Client: The target is a bromodomain-containing protein from Amniota: MELQLTPFTVLLRSVLDQLQEKDSARIFAQPVNLKEVPDYLDHIKHPMDFSTMRKRLDAQGYKNLSEFEEDFNLIIDNCMKYNAKDTIFYRAAVRLRDQGGVNQVLEVLKKKVQH

The starting nanobody, numbered sequentially along its chain, is: QVQLVESGGGSVQAGGSLRLSCAASGNTGSIELSGWFRQAPGKEREGVAALLNRGDEGYYADSVKGRFTVSLDNAKNTVYLQMNSLKPEDTALYYCAAKLTLHPNQRIFDDDYDYWGQGTQVTVSA

Consultant: All structures and effects on binding here are computed predictions, not measurements.

Client: The first round puts arginine in place of the nanobody's Tyr59, which lies in CDR2 against the target's Arg91 and Arg95. Is predicted binding up, down or flat?

Consultant: Sharply down, with no reliable binding position. A positive charge beside two target arginines probably repels them. The starting design remains the running best.

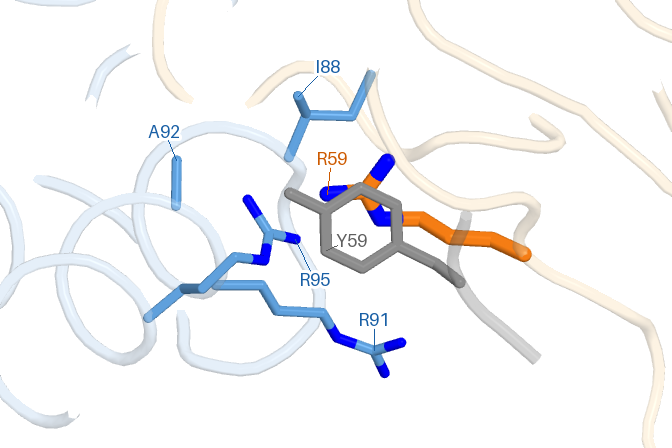
Arginine in place of Tyr59 near the target's Ile88, Arg91, Ala92 and Arg95, with the old side chain gray, the new orange and target residues blue. Each close-up shows one of several predicted models, with close polar atoms joined by dashes; some don't hold up in repeat predictions, and the text doesn't count them.

Client: In CDR3, phenylalanine replaces Leu102 and asparagine replaces His103. The leucine rests on the target's Phe89, which the histidine only grazes. True or false: predicted binding is less tight?

Consultant: True, by a wide margin, and the modelled placement is uncertain. The ring may be too bulky, but either mutation could be responsible.

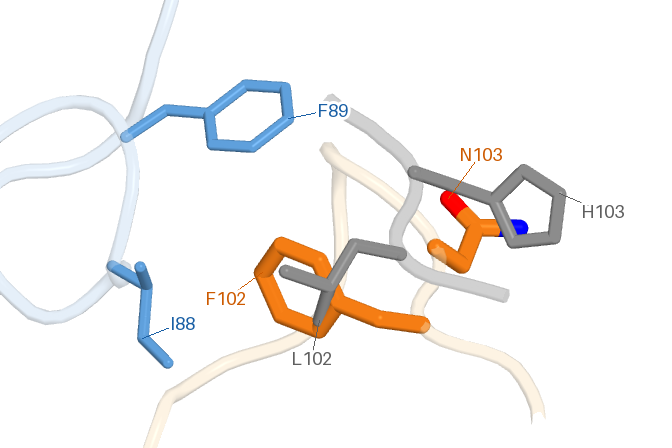
Phenylalanine in place of Leu102 and asparagine in place of His103, near the target's Ile88 and Phe89.

Client: Now tryptophan replaces Leu102, and lysine replaces Arg107, a CDR3 residue salt-bridged to the target's Asp86. Better or worse than the running best?

Consultant: Far worse in the prediction, with no dependable arrangement. Lysine keeps the charge, so I suspect crowding at 102, though the pair cannot be separated.

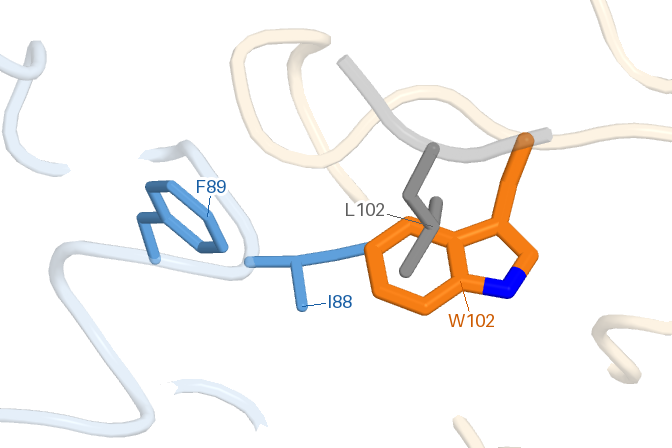
Tryptophan in place of Leu102, near the target's Ile88 and Phe89.

Client: Take tyrosine in place of His103 and leucine in place of Gln106, whose backbone hydrogen-bonds to that of the target's Ile88. Would you expect these to help engagement?

Consultant: Yes, they should help, and both carry forward. Leu106 keeps the backbone bond and adds packing against Ile88, which the nanobody's Tyr59 now touches too. Tyr103 still only brushes the target's Phe89. Covering a hydrophobic side chain plausibly explains the gain, although the mutations come together.

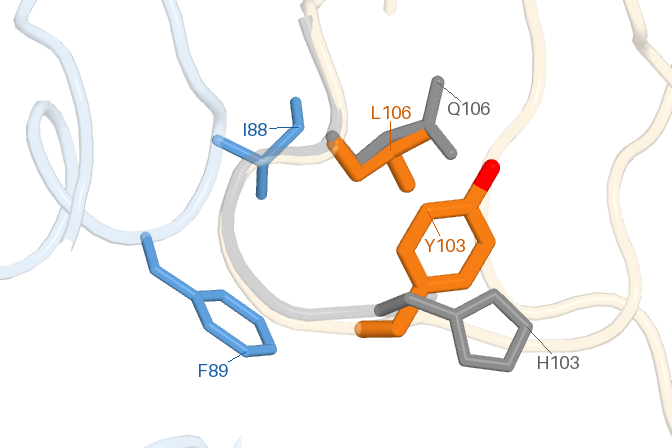
Leucine in place of Gln106 and tyrosine in place of His103, beside the target's Ile88 and Phe89.

Client: In CDR2, threonine replaces Leu52, which contacts the target's Ile88, and proline replaces Gly55, which skims the target's Ser24 and Ala25. How does predicted affinity change?

Consultant: It falls, so neither stays. Thr52 touches Ala25 instead of Ile88, and Pro55 makes no lasting contact. Lost hydrophobic cover or a stiffened loop could each be the cause.

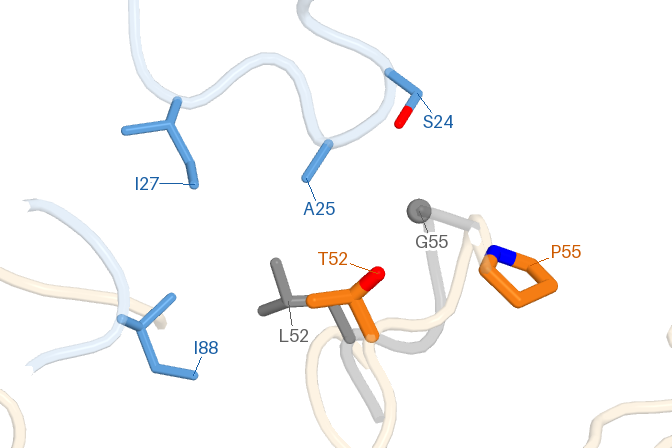
Threonine in place of Leu52 and proline in place of Gly55, with the target's Ser24, Ala25, Ile27 and Ile88.

Client: Next come histidine in place of Gly55 and tryptophan in place of Pro104, a CDR3 residue nestled against the target's Val37, Tyr82 and Phe89. Up, down or flat?

Consultant: Predicted binding is down. Yet Trp104 additionally reaches the target's Val32, Cys79 and Asn83, and His55 meets its Asp23 and Arg95. The nanobody's Asn105 stops packing on Asn83, so the extra bulk may disturb its neighbours. Neither mutation can be singled out.

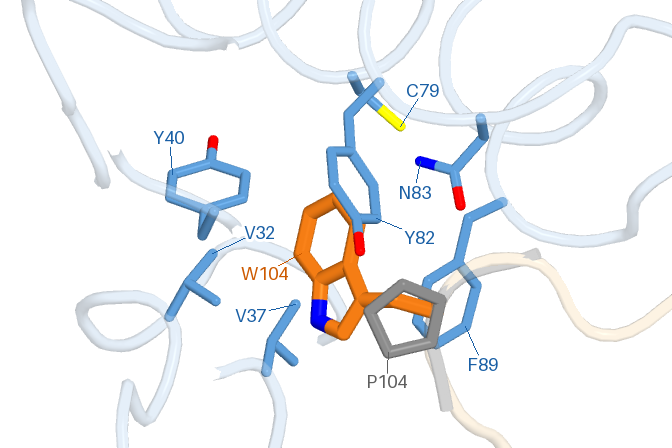
Tryptophan in place of Pro104, among the target's Val32, Val37, Tyr40, Cys79, Tyr82, Asn83 and Phe89.

Client: Alanine replaces Leu33, which sits in CDR1 against the target's Ile88, and leucine replaces Arg107, currently only grazing the target's Asp86 and Thr87. True or false: predicted binding is tighter?

Consultant: False; it is predicted to be much weaker, with no trustworthy placement. Alanine may leave a gap beside Ile88, while leucine removes a charge complementary to Asp86. Either could matter.

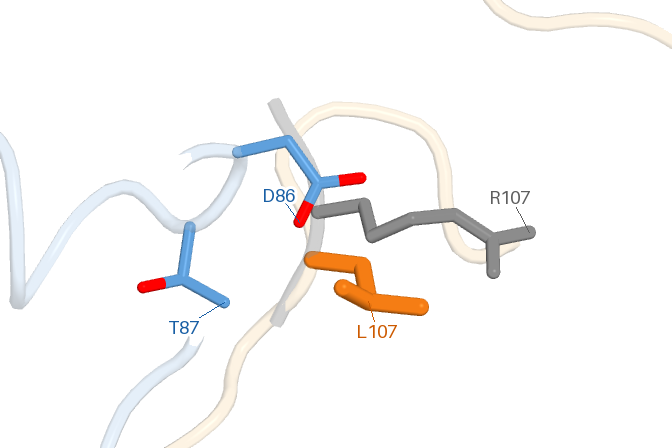
Leucine in place of Arg107, near the target's Asp86 and Thr87.

Client: What about methionine in place of Glu57, the CDR2 residue salt-bridged to the target's Arg95? Better or worse?

Consultant: Better in the prediction, and it joins the running best. Met57 lies against the target's Ala92 and Arg95, and the nanobody's Tyr59 gains a hydrogen bond to the target's Ile88 backbone. An exposed salt bridge can be worth little, so nonpolar packing along this helix probably offers more.

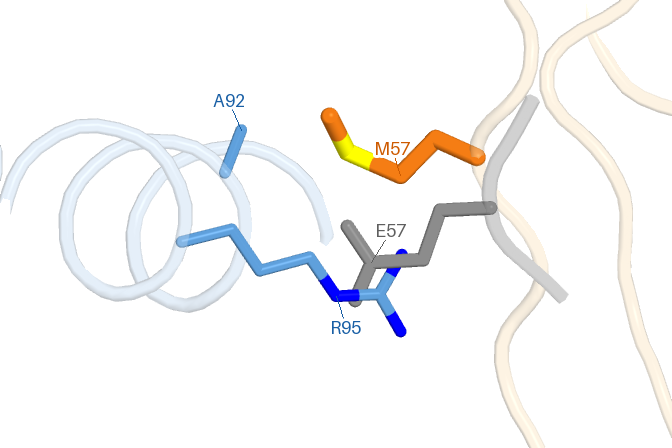
Methionine in place of Glu57, beside the target's Ala92 and Arg95.

Client: Would you expect arginine in place of Pro104, against the target's Val37, Tyr82 and Phe89, to help engagement?

Consultant: No, it should hinder it. Arg104 touches the same residues, so the contacts alone do not explain the drop. Placing a charge in a largely hydrophobic pocket may be the cost.

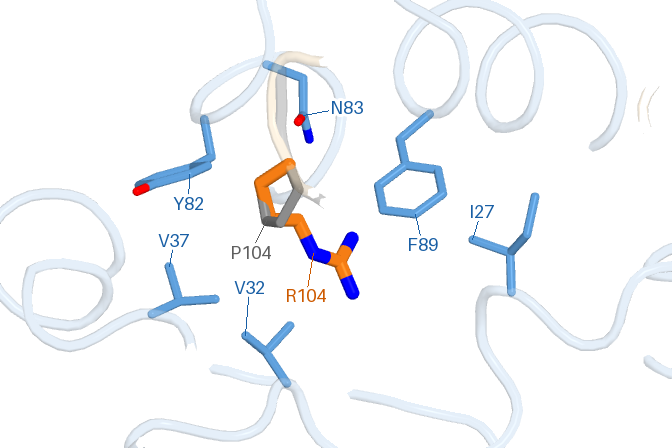
Arginine in place of Pro104, with the target's Ile27, Val32, Val37, Tyr82, Asn83 and Phe89.

Client: Describe the change in predicted affinity with alanine in place of Leu106, which packs on the target's Ile88 and bonds to its backbone.

Consultant: Predicted affinity falls. The backbone bond survives, but the side-chain packing goes. This lone mutation supports the idea that the leucine itself contributes, and Leu106 stays.

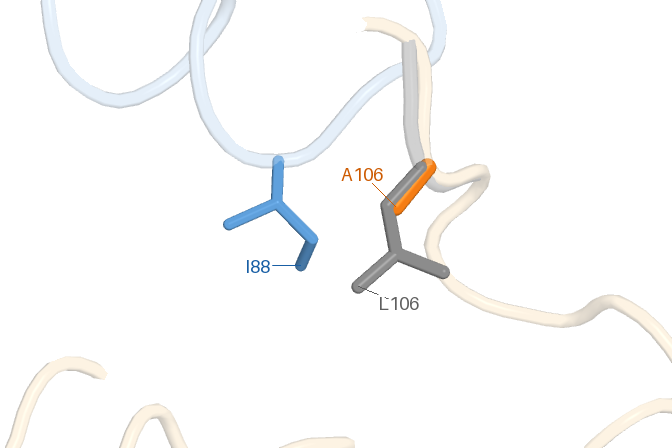
Alanine in place of Leu106, beside the target's Ile88.

Client: This round has glutamine in place of Pro104, in the same target pocket. Up, down or flat?

Consultant: Predicted binding is up, making this the running best. Gln104 keeps the contacts with the target's Val37, Tyr82 and Phe89 and adds a hydrogen bond to its Asn83. A neutral amide apparently satisfies that polar group without arginine's charge or tryptophan's bulk.

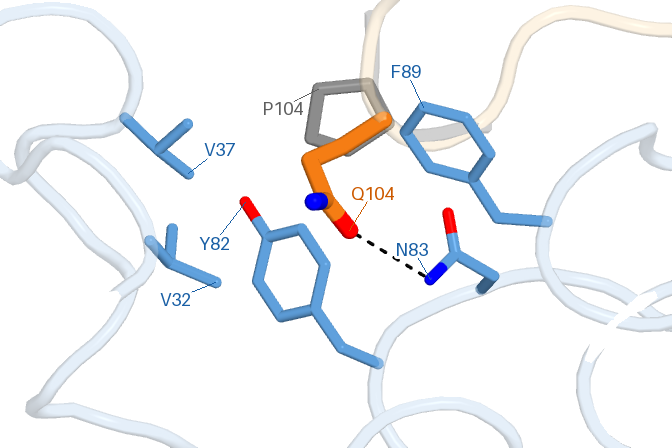
Glutamine in place of Pro104, among the target's Val32, Val37, Tyr82, Asn83 and Phe89.

Client: Phenylalanine replaces both Gly55, whose backbone now bonds to the target's Ser24, and Leu102, on the target's Phe89. True or false: predicted binding is less tight?

Consultant: True, far less, and no convincing complex emerges. Every variant with an aromatic residue at 102 has fared this way, suggesting limited room, though each carries another mutation.

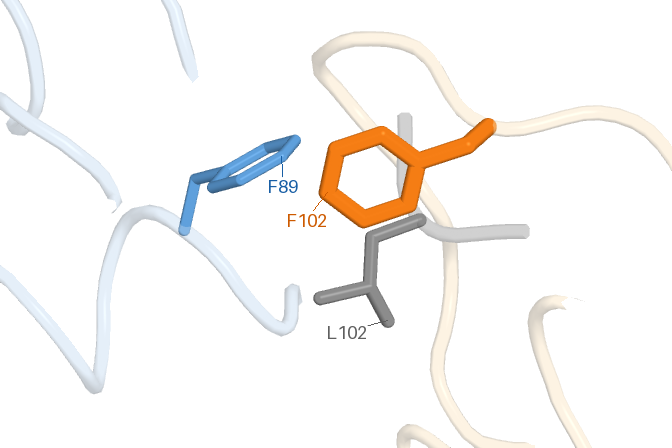
Phenylalanine in place of Leu102, near the target's Phe89.

Client: Is tyrosine in place of Arg107, which again forms a salt bridge with the target's Asp86, better or worse?

Consultant: Neither; the prediction is about the same, and arginine stays. Tyr107 rests on the target's Ala84, Asp86 and Thr87, while the nanobody's Ile108 loses touch with the target's Arg91. Packing seems able to substitute for the charge.

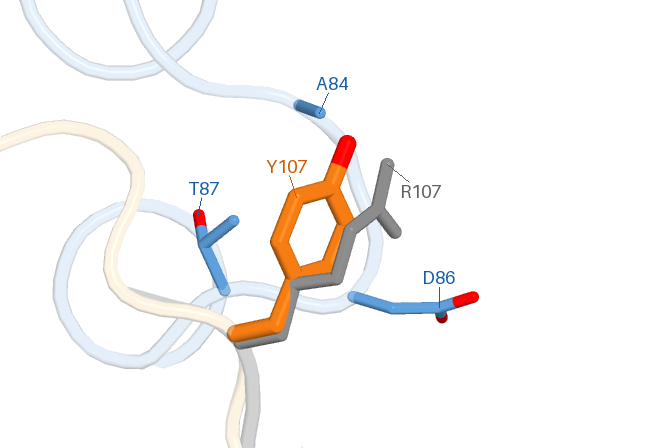
Tyrosine in place of Arg107, against the target's Ala84, Asp86 and Thr87.

Client: Alanine replaces Gly55, bonded to the target's Ser24, and leucine replaces Asn105, which hydrogen-bonds to the target's Asn83 and the backbone of its Tyr82 and Ala84. Would you expect that to help?

Consultant: No, predicted engagement seems unaffected, and neither is kept. The Ala55 backbone bonds to the target's Arg95 instead. Leu105 keeps only the backbone bond to Asn83, but packs against Tyr82 and Asn83, perhaps offsetting the lost bonds.

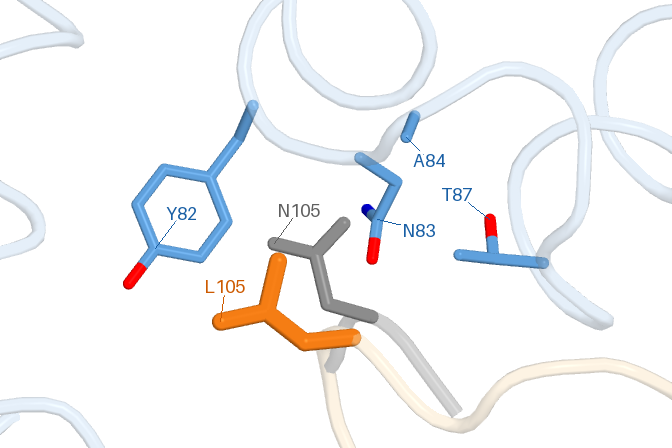
Leucine in place of Asn105, near the target's Tyr82, Asn83, Ala84 and Thr87.

Client: How does predicted affinity change with lysine in place of Glu32, a CDR1 residue with no stable target contact?

Consultant: It holds steady, and the running best stands. Lys32 makes no stable contact either, which probably explains why reversing the charge matters so little.

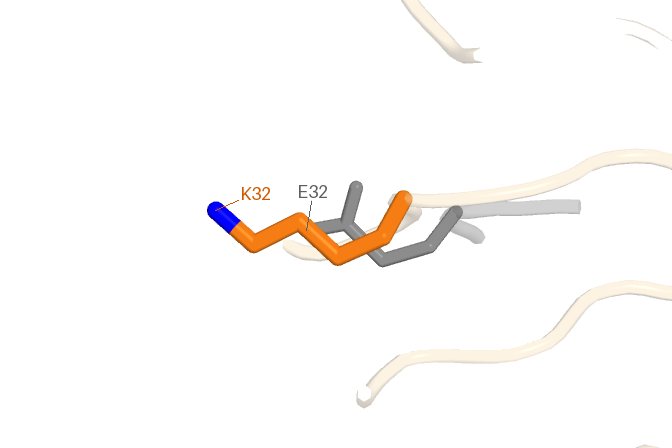
Lysine in place of Glu32, with no target residue close enough to be drawn.

Client: Consider proline in place of Gly58, in CDR2, whose backbone hydrogen-bonds to the target's Arg95. Up, down or flat?

Consultant: Flat in the prediction, so glycine stays. Pro58 loses that bond and has no persistent contact, suggesting the bond contributes little.

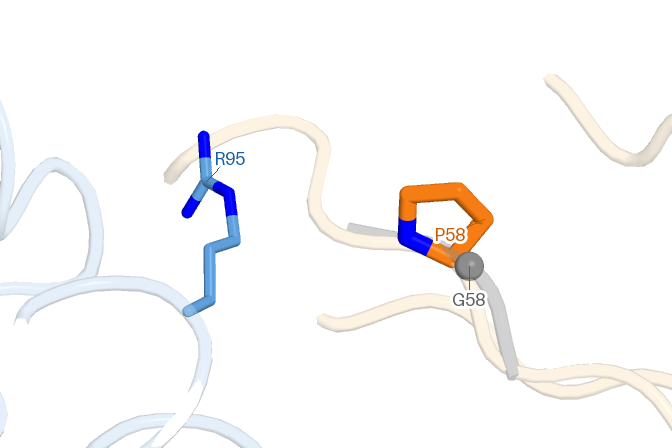
Proline in place of Gly58, near the target's Arg95.

Client: Which design is best overall?

Consultant: The one with Met57, Tyr103, Gln104 and Leu106. It is predicted to bind far better than the start, with a confidently modelled interface: QVQLVESGGGSVQAGGSLRLSCAASGNTGSIELSGWFRQAPGKEREGVAALLNRGDMGYYADSVKGRFTVSLDNAKNTVYLQMNSLKPEDTALYYCAAKLTLYQNLRIFDDDYDYWGQGTQVTVSA

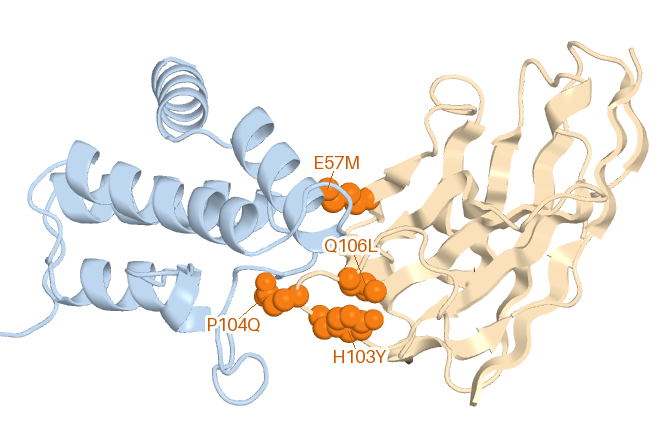
The whole final complex, with the target pale blue, the nanobody pale orange and side chains differing from the start as orange spheres.

Client: What does this target want from a binder?

Consultant: The predictions favor hydrophobic cover around the target's Ile88, supplied by the nanobody's Leu33, Leu52, Tyr59, Leu106 and Ile108, with backbone bonds from 106 and 108 to the target's Ile88 and Asp86. They favor a neutral amide at 104 to reach the target's Asn83, leucine at 102 against its Phe89, and methionine at 57 along its Ala92 and Arg95. Position 107 accepts arginine or tyrosine, while 32 and 58 tolerate the changes tried, as does 105 when paired with alanine at 55.

They disfavor arginine at 59 or 104 and shrinking 106 to alanine. Less certainly, because those mutations come in pairs, they disfavor aromatic rings at 102, tryptophan at 104, smaller side chains at 33 or 52, and bulky or rigid residues at 55.